The target is an integrase core domain-containing protein from Bacilli, possibly a single domain of it: MSVLVSDLTYVKVGNRWNYICFLIDLYNREIVGYSIGEKKDAALVQRAFASVKYPLGQVKVFHTNRGSEFKNVGIDELLSKYKIKRSLSQKGDPYDNAVAEATFKILKKVV

The starting binder is a nanobody, numbered sequentially along its chain: EVQLQASGGGLVQAGGSLRLSCAASRSISRLILMGWYRQAPGKQRELVASIFLDGQTLYPDSVKGRFAISRDNAENTVYLQMNSLKPEDTAVYYCNTITSGGRHFWGQGTQVTVSS

In silico complex, binder last:
Amino acid sequence: MSVLVSDLTYVKVGNRWNYICFLIDLYNREIVGYSIGEKKDAALVQRAFASVKYPLGQVKVFHTNRGSEFKNVGIDELLSKYKIKRSLSQKGDPYDNAVAEATFKILKKVV
Amino acid sequence: EVQLQASGGGLVQAGGSLRLSCAASRSISRLILMGWYRQAPGKQRELVASIFLDGQTLYPDSVKGRFAISRDNAENTVYLQMNSLKPEDTAVYYCNTITSGGRHFWGQGTQVTVSS
Repeated sequence: MSVLVSDLTYVKVGNRWNYICFLIDLYNREIVGYSIGEKKDAALVQRAFASVKYPLGQVKVFHTNRGSEFKNVGIDELLSKYKIKRSLSQKGDPYDNAVAEATFKILKKVV
Repeated sequence: EVQLQASGGGLVQAGGSLRLSCAASRSISRLILMGWYRQAPGKQRELVASIFLDGQTLYPDSVKGRFAISRDNAENTVYLQMNSLKPEDTAVYYCNTITSGGRHFWGQGTQVTVSS
């Protein structure tokens, strides 16, 4: 579990949306952590990290988009604690193809 | 690959109860999210209940307090207990899951009909 990829999705619960944060092992494409909440924020992402059963010290890279739920002081401190390198999506990034595929499959659950 | 089999539907009088079952073809201990959706004729499919691996549940207000989702890992089955049924609960009910691999699987529907 060397590279974790993360994104958020939405699940509609009645007339209200809830956010789900997934942490995905890039190479085996398994969901290794998740969280649910009504707010799209750093706390949601931190809870997802807290749910991971495997040692985070083995993670080398955390890859996400540039959303404020990922790019903030709380997540910076978490990544620094475990010596995890931040990677942010951009055109041509090799991690983006795996992220897009996993995210697309997760998002289809609401249809 | 996960196969889901939904059962337990039927015809029931308003105020009655039904219990739906969703049996999985493999261990549900690797299923991150299991849920029940329903679809009435001419309407969009809507979430009715979800249960996560850690036991956390979600319900829309329309069924909260009347429906309860539960899982039995030993039987590889998720249940939906439906109490105080109303005619507007009439629909085809589907169970689904998201695996740890991010794959999304649906069961065949089971019809629930609530007569007034």

None of these binders has been made or tested, so every structure and binding effect is a prediction.

## Variant 1: threonine in CDR2

With F to T at position 52, predicted binding appears diminished, and the starting design remains the current lead. The binder's F52 rests against I20, Y34 and I36, a hydrophobic patch on the target's strands. With the much smaller threonine, no reliable docking emerges, suggesting that this version of the binder depends on the ring.

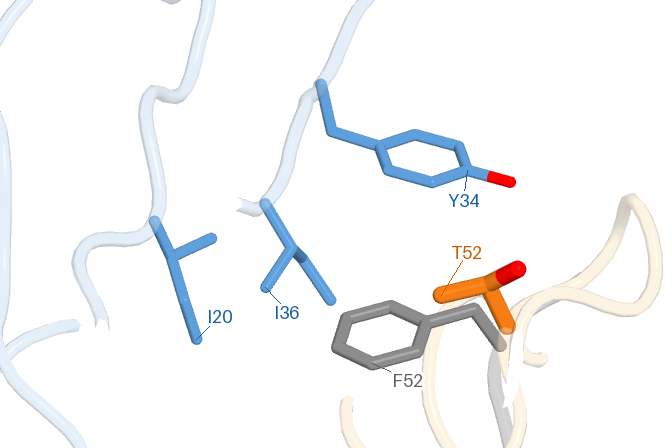
F to T at position 52 beside target I20, Y34 and I36, with the old side chain gray, the new one orange and target residues blue. Dashes in these pictures mark polar contacts in a single prediction; a bond that most other predictions lack is treated as absent in the text.

## Variant 2: leucine in CDR3

With G to L at position 101, the modelled engagement likely remains steady, and the substitution is set aside. Glycine only grazes target R29 and E30. Leucine lies against E30, but the binder's S100 loses its hydrogen bond to that residue, so gain and loss may cancel.

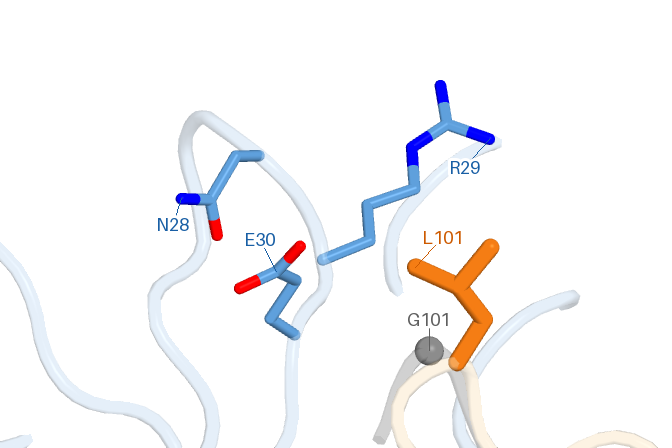
G to L at position 101, with target N28, R29 and E30.

## Variant 3: tryptophan in CDR2

The predicted effect of F to W at position 52 is neutral, so the current lead stands. Tryptophan covers the same target residues as phenylalanine: I20, Y34 and I36. The patch seems to have room for a larger ring without rewarding it.

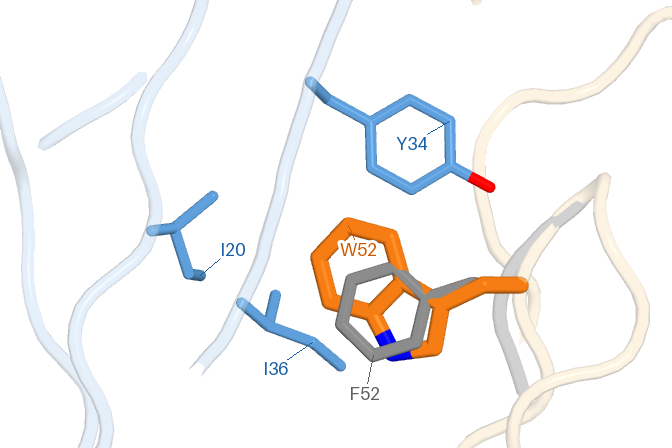
F to W at position 52, with target I20, Y34 and I36.

## Variant 4: asparagine in CDR3

Swapping G to N at position 101 is expected to leave an equally good binder, and the change is not kept. Where glycine brushes target R29 and E30, asparagine brushes only R29. Its amide finds no hydrogen-bond partner on the target, which may be why it adds nothing.

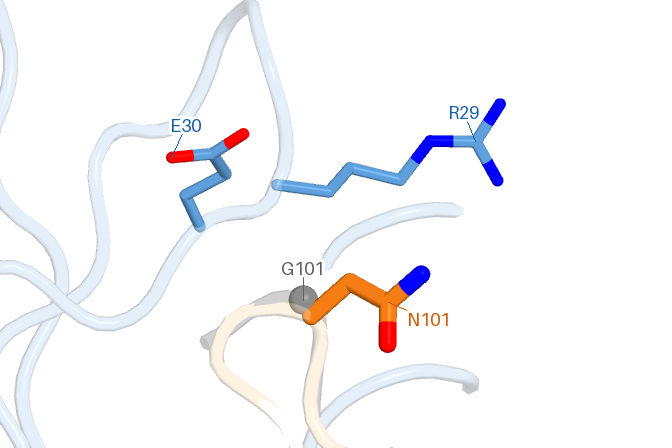
G to N at position 101, with target R29 and E30.

## Variant 5: histidine in CDR2

The form with F to H at position 52 is predicted to perform far worse than the current lead and is dropped. Phenylalanine's packing on target I20, Y34 and I36 gives way to an uncertain placement of the binder. Histidine is aromatic too, but its smaller, more polar ring may be a poor substitute on this greasy surface.

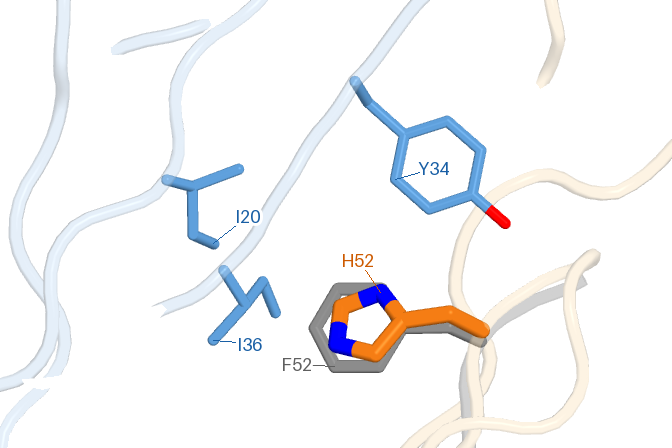
F to H at position 52, with target I20, Y34 and I36.

## Variant 6: proline in CDR1

In the presence of I to P at position 32, modelled binding appears weaker, and the substitution is discarded. The binder's I32 nestles against target I31 and Y34, whereas the proline variant has no dependable bound structure. Proline restricts the backbone and lacks an amide hydrogen, either of which could disturb the loop's fit.

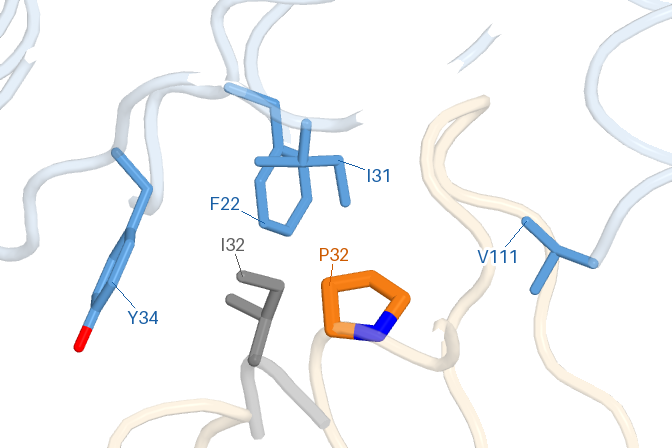
I to P at position 32, with target F22, I31, Y34 and V111.

## Variant 7: methionine in CDR2

With D to M at position 54, predicted engagement likely fades, leaving the current lead in place. The binder's D54 sits against target Y34 and makes a backbone hydrogen bond to it. With methionine, the docking becomes uncertain. Aspartate often stabilizes tight turns, so the cost may lie in the shape of CDR2.

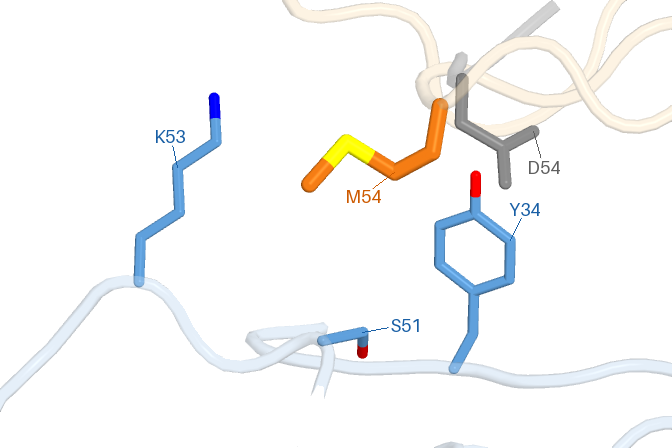
D to M at position 54, with target Y34, S51 and K53.

## Variant 8: glutamate in CDR2

The computed effect of L to E at position 53 is favorable, and this variant becomes the current lead. Leucine leans on target Y34 and makes a backbone hydrogen bond to it, while glutamate hardly reaches it. The binder's I32 also loses contact with target I31. These losses do not explain the improvement.

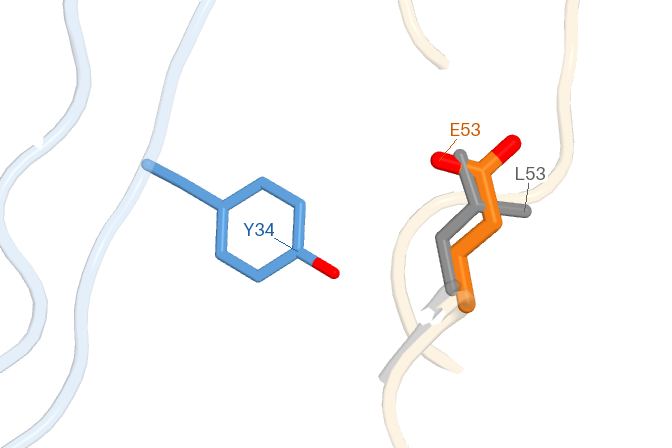
L to E at position 53, with target Y34.

## Variant 9: arginine in CDR3

Swapping T to R at position 99 is predicted to leave a much weaker binder, so threonine stays. Threonine only skims target I31. Arginine lies against target E30 and forms a salt bridge with it, but the whole binder docks differently. The charge pair looks attractive, yet it may come at the expense of a better overall fit.

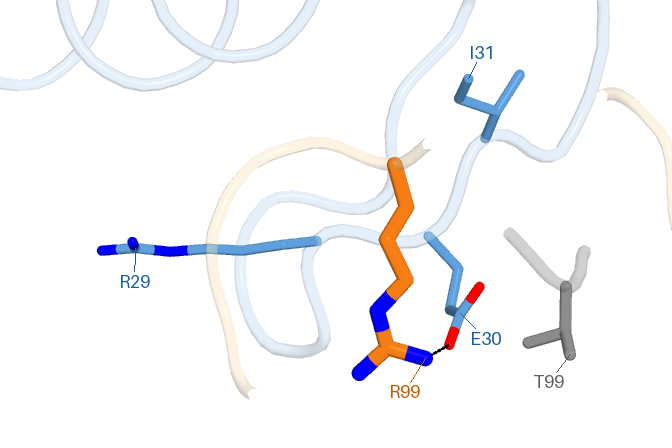
T to R at position 99, with the old binder laid onto the new pose and target R29, E30 and I31 drawn.

## Variant 10: threonine in CDR2, beside E53

Made on the current lead, F to T at position 52 is predicted to perform better, and it is carried forward. Threonine keeps the contact with target Y34 but gives up I20 and I36. The binder's I32 and E53 gain backbone hydrogen bonds to Y34, and I32 regains target I31, while binder D54 loses its hydrogen bonds to Y34.

This same substitution was unfavorable in the first variant, and the backgrounds differ only at position 53. With glutamate there, a smaller residue at 52 may let the loops settle differently around Y34.

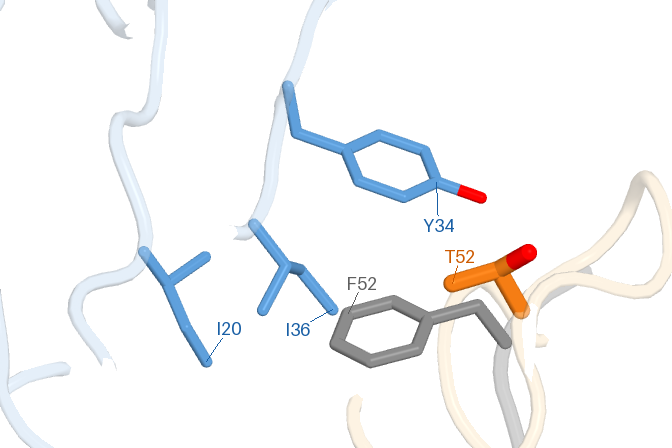
F to T at position 52, with target I20, Y34 and I36.

## Variant 11: leucine in CDR1

In the presence of I to L at position 32, predicted binding appears unaffected, and the current lead is unchanged. Leucine still meets target I31 and Y34, though it loses isoleucine's contact with F22 and the backbone hydrogen bond to Y34. Similar size and hydrophobicity seem to be enough here.

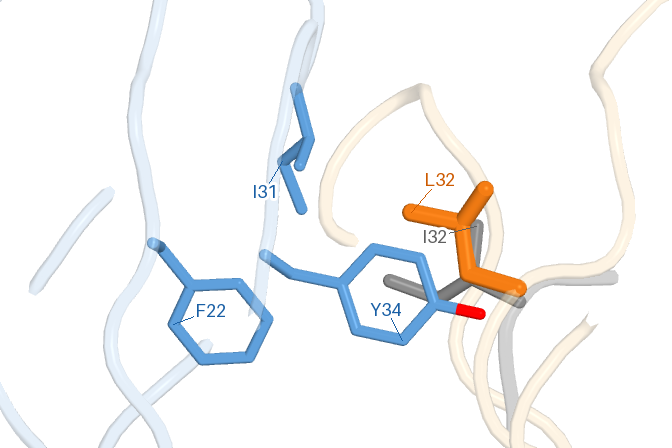
I to L at position 32, with target F22, I31 and Y34.

## Variant 12: substitutions in CDR1 and CDR3

This variant combines I to L at position 32, G to L at position 101 and H to R at position 104. Its modelled engagement likely intensifies, and all three enter the current lead.

The binder's L32 loses target F22 but keeps I31, Y34 and the backbone hydrogen bond, and neighboring L33 gains contact with Y34. Binder L101 rests on target E30, which glycine only grazed. Histidine at 104 lay against target V110 and V111, whereas arginine touches V110 and hydrogen-bonds to its backbone, a natural role for a long hydrogen-bond donor. Each leucine was neutral alone in an earlier variant, but arginine is never tried alone, so no single substitution can take the credit.

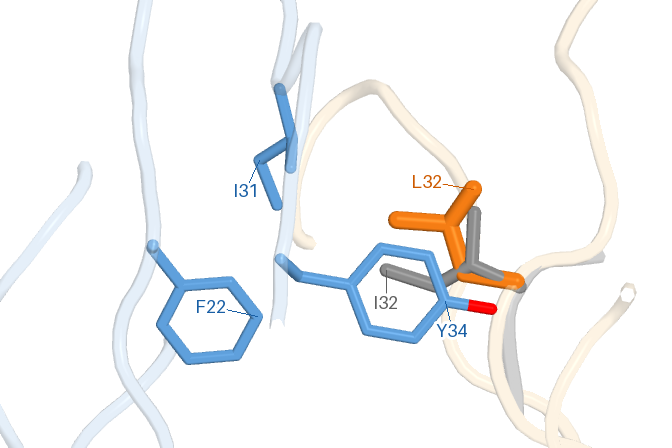
I to L at position 32, with target F22, I31 and Y34.

## Variant 13: methionine in CDR3

The predicted effect of G to M at position 102 is favorable, making this the current lead. Glycine scarcely contacts target I31, I106 and L107. Methionine settles against R29 and I31 on the strand and T103 and L107 on the helix, so its flexible, nonpolar chain probably fills space between the two. Elsewhere, binder T52 reaches target I36, and binder R104 trades packing on V110 for a hydrogen bond to the backbone of V111.

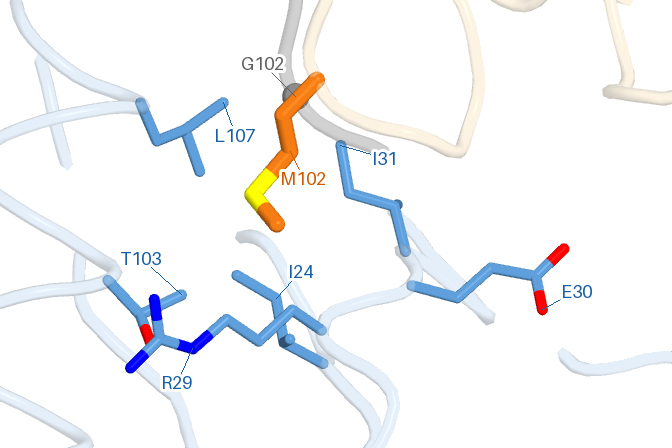
G to M at position 102, with target I24, R29, E30, I31, T103 and L107.

## Variant 14: glycine in CDR1

Swapping R to G at position 30 is expected to leave a far weaker binder, and arginine is retained. The binder's R30, which paired with target E30 in the starting design, now only brushes target I31, V32, Y34 and Y54. Glycine makes no lasting contact. Binder E53 exchanges a hydrogen bond to Y34 for a salt bridge with target K53, binder T52 loses I36, and binder M102 gains I24.

Arginine's light contacts hardly account for so large a drop. Glycine may loosen CDR1 and unsettle its neighbors.

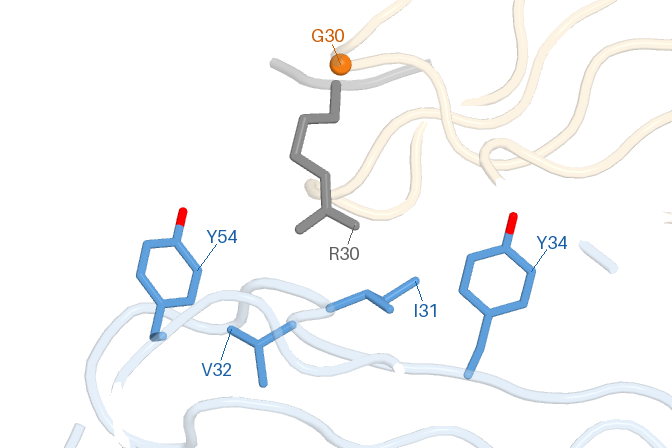
R to G at position 30, with target I31, V32, Y34 and Y54.

## Variant 15: glutamine in CDR3

The form with M to Q at position 102 is predicted to do far worse than the current lead, which keeps its methionine. Glutamine still touches target I31 and T103 and adds hydrogen bonds to T103 and the backbone of R29, but no longer packs against R29 or L107. Binder I98 shifts from target V110 and V111 to L107, binder R104 regains V110, and binder S100 loses its hydrogen bond to E30. The new polar bonds apparently cannot replace hydrophobic filling.

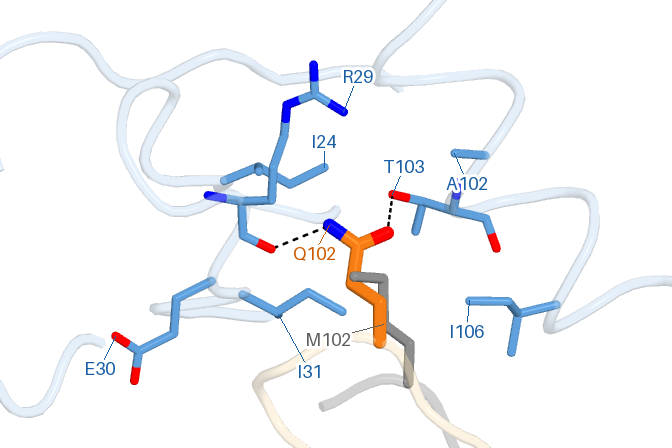
M to Q at position 102, with target I24, R29, E30, I31, A102, T103 and I106.

## Variant 16: tyrosine in CDR3

In the presence of S to Y at position 100, predicted binding appears sharply diminished, and the substitution is rejected. Serine sits against target E30, hydrogen-bonds to it, and pairs backbone to backbone with I31. Tyrosine preserves that pairing but leaves E30 to lie on I31 and Y34. Binder E53 loses a hydrogen bond to Y34, while binder R30 gains contact with target K53. The ring may crowd a surface that other binder residues already use.

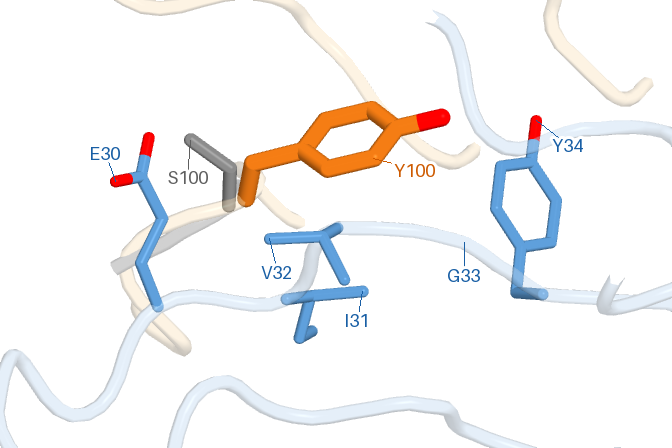
S to Y at position 100, with target E30, I31, V32, G33 and Y34.

## What this target wants

The best design overall is variant 13, carrying L32, T52, E53, L101, M102 and R104. It is predicted to bind far better than the starting nanobody, with a confidently modelled interface.

Its sequence is: EVQLQASGGGLVQAGGSLRLSCAASRSISRLLLMGWYRQAPGKQRELVASITEDGQTLYPDSVKGRFAISRDNAENTVYLQMNSLKPEDTAVYYCNTITSLMRRFWGQGTQVTVSS

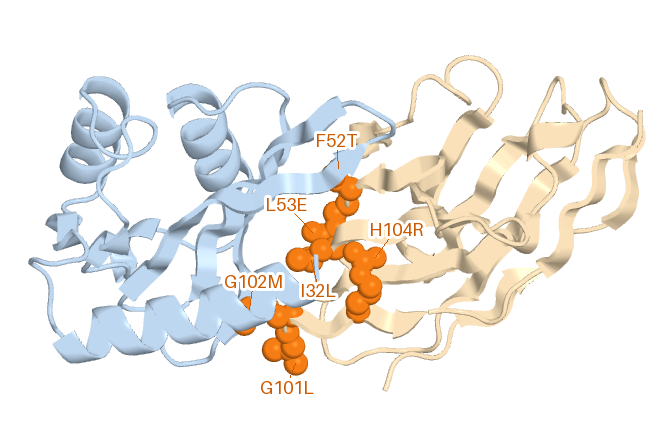
The whole final complex, with the target pale blue, the binder pale orange and side chains that differ from the start as orange spheres.

The predictions favor a binder that covers the target's strands around I31, Y34 and I36. Binder position 32 suits leucine or isoleucine, supported by L33, while E53 hydrogen-bonds to Y34. Position 52 depends on its neighbor: phenylalanine or tryptophan is preferred beside L53, but threonine beats phenylalanine beside E53. Binder Q56 and L58 also meet I36, and in the framework, L47 and P60 contact target V13 while D61 pairs with target R16.

In CDR3, the predictions favor a small hydrogen-bonding serine at 100, facing target E30 and I31, and a hydrophobic methionine at 102, bridging strand and helix. Position 101 is tolerant. Binder I98 packs against target V110 and V111, and R104 bonds to their backbone.

They disfavor glycine at binder position 30, proline at 32, histidine at 52, methionine at 54, arginine at 99, tyrosine at 100 and glutamine at 102, at least in the backgrounds tried. On this target, a new salt bridge or hydrogen bond does little for predicted binding when the surrounding fit is disturbed.